Mutating a nanobody against Actinomyces adenosylmethionine decarboxylase

The target is adenosylmethionine decarboxylase from Actinomyces.

Target sequence: MRAGICSVTYGFHGAQHDRLNDPGLVHAALVEAAASAGLTAVASTHHAFEPQGLSAVVLLSESHIAAHTWPETGRAYVTLTSCKAMSRRAIEALGEQLAARLGASGVESRAVSLSEEGPR

Starting nanobody, numbered sequentially along the chain: QVQLQESGGGLVQAGGSLRLSCAASGSSFSIVYMGWYRQAPGKEREQVAGIMRDGAASYADSVKGRFTISRDNDTVYLQMNSLKPEDTAVYYCAALAQPRSQPNLYFEYWGQGTQVTVSS

All structures and binding changes here are computed predictions, not experimental observations.

1. Is the effect of L96→F, in the binder's CDR3, enhancing, neutral or detrimental to affinity? Prediction: strongly enhancing. Leucine rests on the target's helix at H27, A28 and V31, whereas phenylalanine reaches from V31 to A43 and S44 on the neighbouring strand. The ring probably fills the space between helix and strand better. Binder V32 also gains target G24 and A28, and binder Y33 gains V31, although binder Y33 and Q47 lose their hydrogen bonds to target E32. This variant becomes the template, the best design so far, on which further mutations are made and judged.

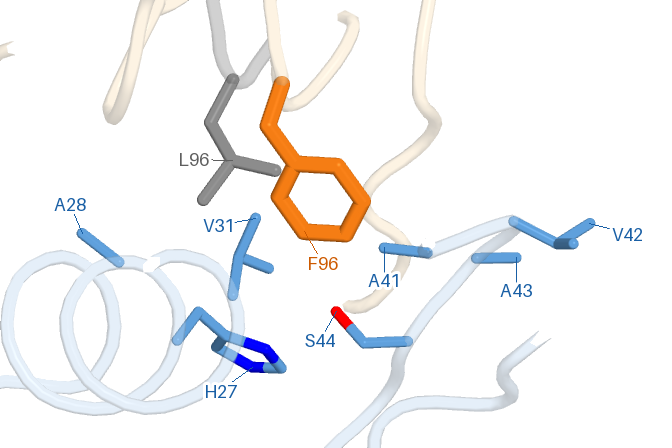
L96→F beside target H27, A28, V31, A43 and S44, with the old side chain gray, the new one orange and target residues blue. Dashes in these pictures mark polar contacts in a single prediction; the description keeps to bonds found in a majority of the models.

2. How, does M52→F in CDR2 change binding? Prediction: it erodes binding severely. The template's methionine lies against target A28 and R101, which belong to different helices. With phenylalanine, the model cannot place the binder reliably. Both side chains are hydrophobic, so shape is the likelier problem: a flexible chain can bend into a space that a rigid ring may not fit.

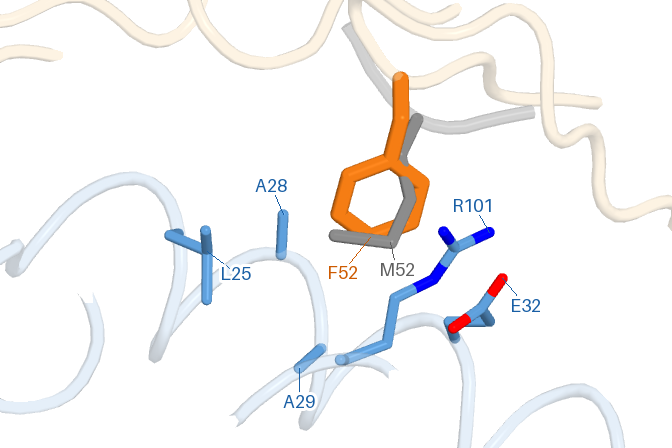
M52→F with target L25, A28, A29, E32 and R101.

3. Does the A56→L variant, altered in CDR2, improve binding to the target? Prediction: no, it is a large regression. Alanine and leucine both touch target R101, so the added bulk gains no new partner, while binder Y106 loses contact with target G24. The larger side chain may shift how the binder sits, but these modest contact changes do not fully explain the drop.

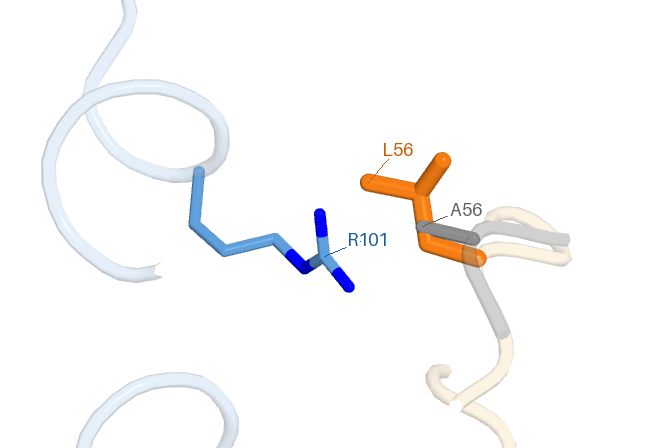
A56→L next to target R101.

4. Would V32→R in CDR1 compromise the binder's hold on the target? Prediction: yes, and badly. The binder's valine sits against target G24 and A28, small residues that let it come close to the helix. The arginine variant has no dependable bound arrangement. A long, charged side chain is probably hard to accommodate on this close-fitting, nonpolar patch.

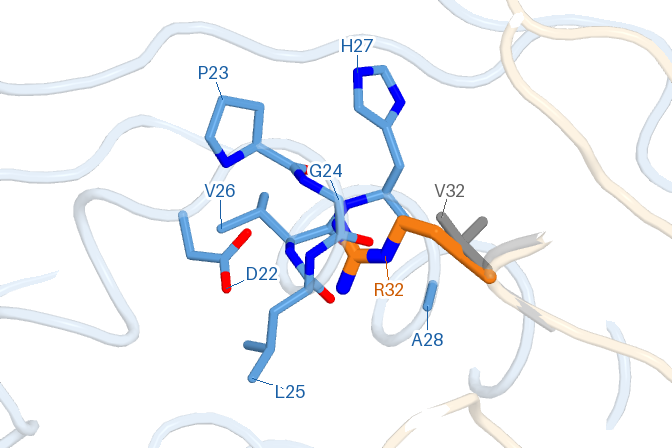
V32→R overlaid on the template's pose, with the target stretch from D22 to A28.

5. What is the consequence of F96→H in CDR3 for target engagement? Prediction: much weaker engagement. Phenylalanine bridges target V31, A43 and S44, but with histidine the modelled complex becomes uncertain. Histidine keeps a flat ring, though a smaller one with polar nitrogens that are costly to bury without hydrogen-bond partners. This suggests that a ring alone is not enough here, and the template keeps F96.

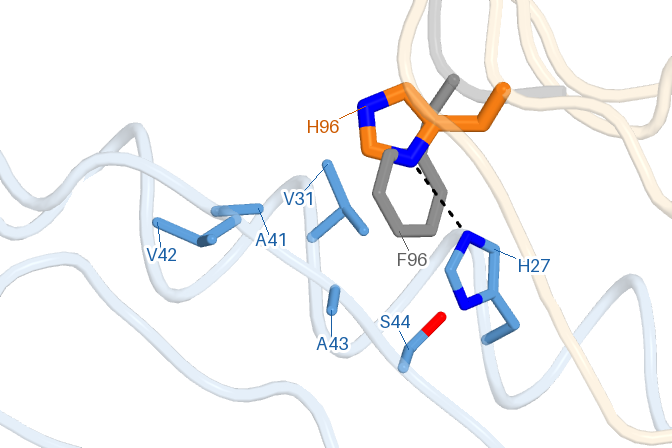
F96→H among target H27, V31 and A41 to S44.

6. How would S58→P in CDR2 change the interaction with the target? Prediction: it would weaken it greatly. The template's serine hydrogen-bonds to target E32, and the proline variant yields no trustworthy docking. Proline removes the hydroxyl, but it also restricts the backbone and has no amide hydrogen. Distortion of this part of CDR2 may therefore matter more than the missing side-chain bond.

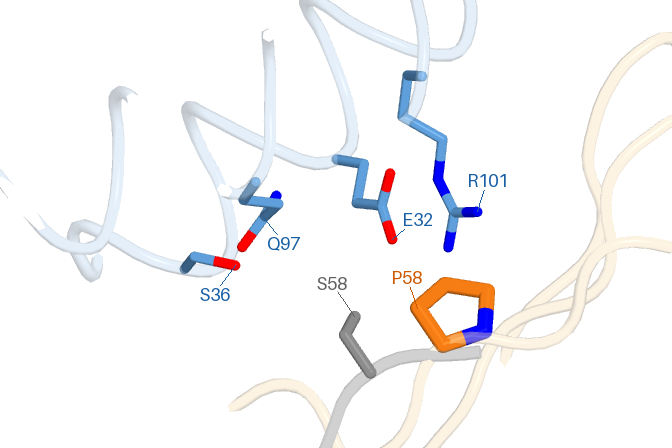
S58→P with target E32, S36, Q97 and R101.

7. Is Y106→S in CDR3 enhancing, neutral or detrimental to affinity? Prediction: strongly detrimental. Tyrosine covers target G24 and H27 on the helix, while its backbone hydrogen-bonds to that of S44 on the strand. With serine, the binder's position is left in doubt. Serine could in principle make the same backbone bond, so the missing ring is the likely cause.

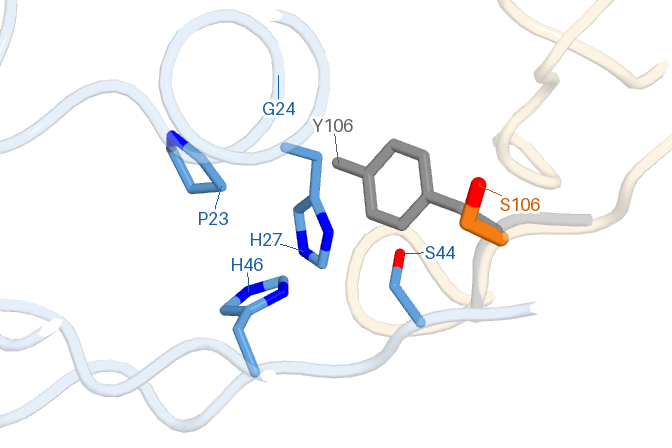
Y106→S overlaid on the template's pose, near target P23, G24, H27, S44 and H46.

8. In brief, what does Y33→R in CDR1 do to binding? Prediction: it erodes binding sharply. Tyrosine spreads across target A28, V31 and E32, whereas arginine keeps only E32 and forms no salt bridge despite the opposite charge. Binder A56 also leaves target R101, and binder Y106 leaves G24. Covering the helix's nonpolar face appears more valuable than bringing a positive charge near its glutamate.

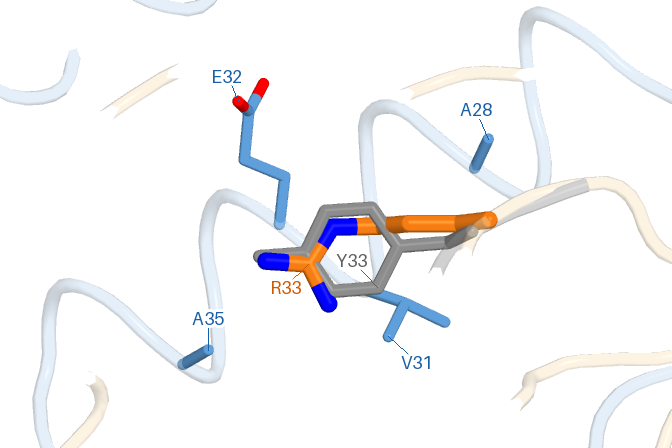
Y33→R facing target A28, V31, E32 and A35.

9. Is the A57→W variant, changed in CDR2, an improvement in binding? Prediction: no, it is a major step back. The alanine only grazes target E32 and R101, and with tryptophan no convincing complex emerges. Light contact need not mean spare room. The bulky ring may crowd these target residues or disturb CDR2 itself, although the contacts cannot settle which.

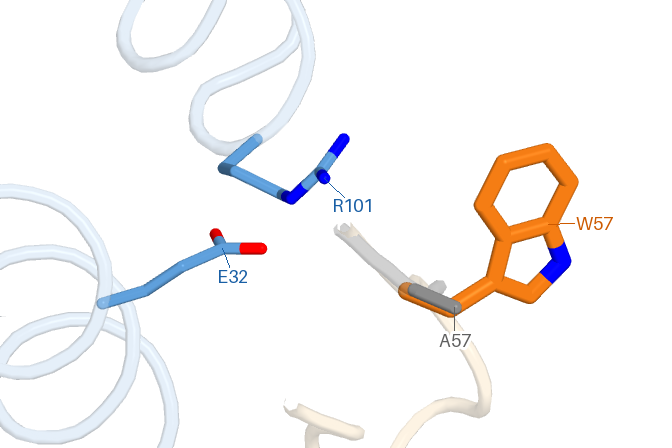
A57→W overlaid on the template's pose, beside target E32 and R101.

10. Would E108→M in CDR3 compromise the binder's hold? Prediction: unlikely; the hold should tighten considerably. In the template, glutamate contributes a backbone hydrogen bond to the backbone of target V42. Methionine keeps that bond and adds packing against A41 and V42, where a loop runs into the strand. An uncharged, flexible chain probably suits these nonpolar residues better than a carboxylate does. Binder S58 also settles against target E32, and framework residue W110 against target T40. This variant, carrying F96 and M108, becomes the template.

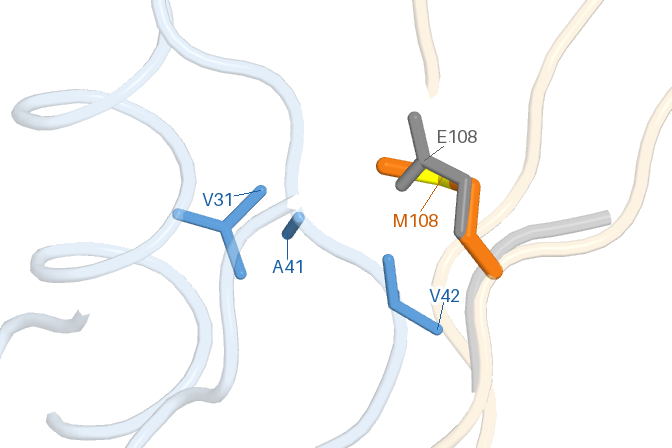
E108→M with target V31, A41 and V42.

11. What follows for target engagement from Y33→A in CDR1? Prediction: far weaker engagement. Where tyrosine lies across target A28, V31 and E32, alanine merely brushes A28. A salt bridge appears between binder R53 and target D22, but it does not make up the loss. Together with the arginine variant, this suggests that position 33 needs a broad surface to lay against the helix.

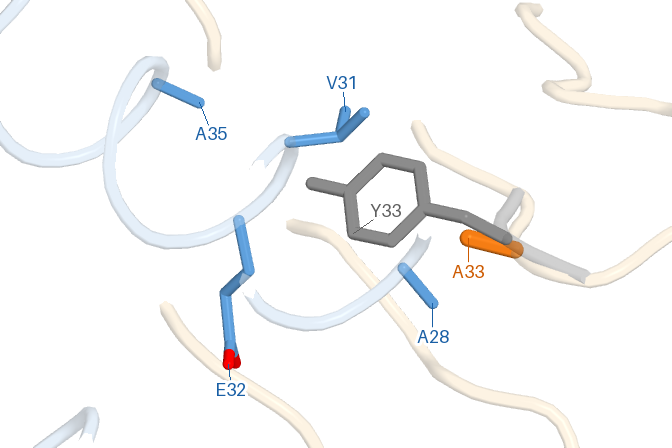
Y33→A facing target A28, V31, E32 and A35.

12. How would M108→F in CDR3 alter the interaction? Prediction: it would weaken it substantially. Phenylalanine retains methionine's contacts with target A41 and V42, including the backbone bond. The losses come elsewhere, as binder Y33 parts from target A28 and binder W110 from target T40. The stiff ring may nudge the binder out of its best seating. With glutamate also inferior, this position seems to need both nonpolar character and a slim shape.

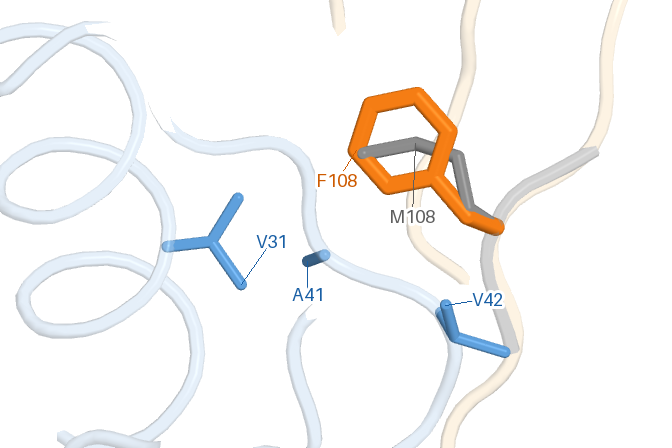
M108→F with target V31, A41 and V42.

13. Does S58→N in CDR2 count as enhancing, neutral or detrimental to affinity? Prediction: roughly neutral. Asparagine still touches target E32 but lacks serine's hydrogen bond to it. Binder M52 also loses target A29, and the backbone of binder A57 loses its bond to target R101. The serine's bond thus looks dispensable, which supports a backbone explanation for the proline result. The template keeps S58.

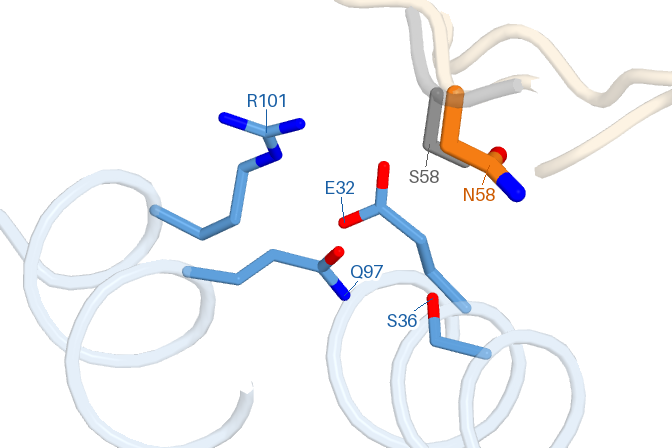
S58→N with target E32, S36, Q97 and R101.

14. Put briefly, how does L105→Y in CDR3 affect binding? Prediction: it leaves binding about as it is. Leucine makes only glancing contact with target S44 and T45, while tyrosine rests more fully on T45. That contact brings no clear benefit, perhaps because the side chain stays largely exposed beside this polar part of the strand. The template retains L105.

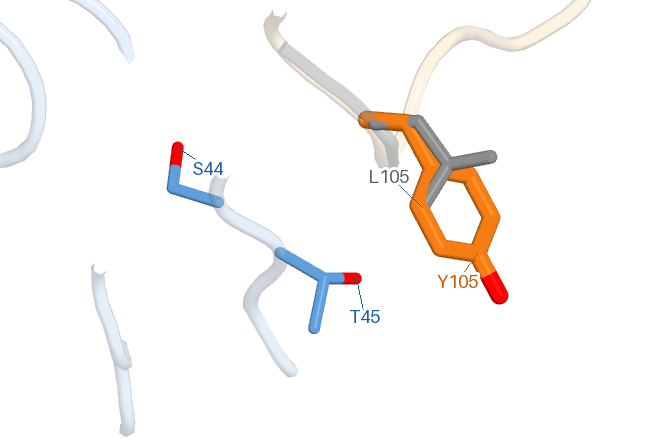
L105→Y alongside target S44 and T45.

15. Does the F96→N variant, altered in CDR3, bind the target better? Prediction: no, it binds far worse. Asparagine gives up phenylalanine's packing on target V31, A43 and S44, and just skims H27 and V31. Being short and polar, it probably leaves the space between helix and strand underfilled. Leucine, histidine and asparagine all fall short of phenylalanine, which points to a need for both size and hydrophobicity.

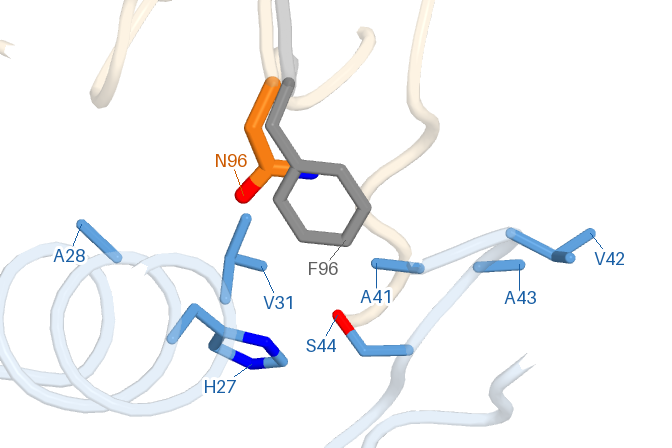
F96→N among target H27, A28, V31 and A41 to S44.

16. Would F107→W in CDR3 compromise the hold on the target? Prediction: unlikely; the hold stays about the same. Either ring lies on target A43 in the strand, and the larger tryptophan picks up no further partner. Phenylalanine probably already covers what this small residue offers. The template keeps F107.

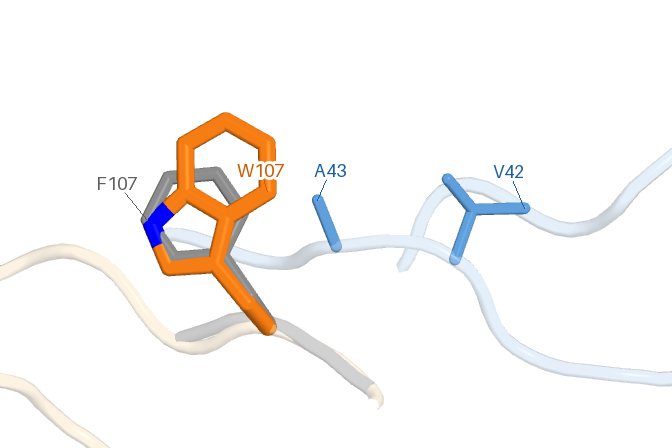
F107→W beside target V42 and A43.

The best design overall carries L96→F + E108→M. It is predicted to bind far better than the starting nanobody, and its interface is modelled with confidence.

Final sequence: QVQLQESGGGLVQAGGSLRLSCAASGSSFSIVYMGWYRQAPGKEREQVAGIMRDGAASYADSVKGRFTISRDNDTVYLQMNSLKPEDTAVYYCAAFAQPRSQPNLYFMYWGQGTQVTVSS

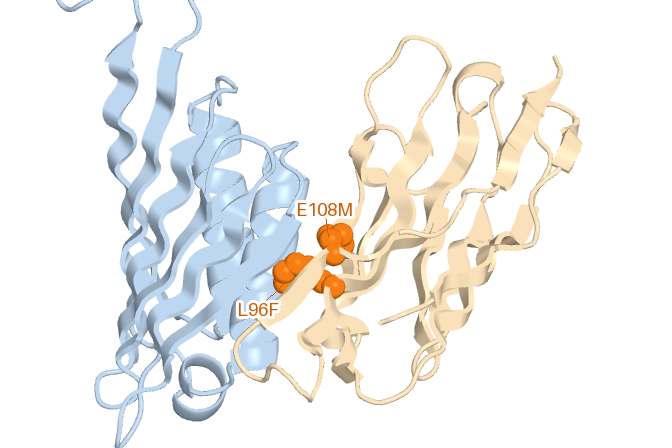
The final complex, with the target pale blue, the binder pale orange and the side chains that differ from the start as orange spheres.

For this target, the predictions favor close, mostly nonpolar packing across the helix face from G24 to E32 and the adjacent stretch from A41 to H46. In the binder's CDR3, they favor a large hydrophobic ring at 96 to bridge helix and strand, a tyrosine at 106 against target H27, and a flexible, nonpolar methionine at 108 against target A41 and V42. Backbone hydrogen bonds from binder N104, Y106 and M108 tie the loop to the target's strand.

In CDR1, the predictions favor compact V32 and broad, aromatic Y33 against the helix. In CDR2, they favor flexible M52 and small residues at 56 and 57 near target R101. There is some latitude at binder positions 58 (serine or asparagine), 105 (leucine or tyrosine) and 107 (phenylalanine or tryptophan), though no predicted gain.

The changes to avoid, by these predictions, are polar side chains at 96, arginine at 32 or 33, trimming away the rings at 33 or 106, phenylalanine at 52 or 108, a return to glutamate at 108, added bulk at 56 or 57, and proline at 58.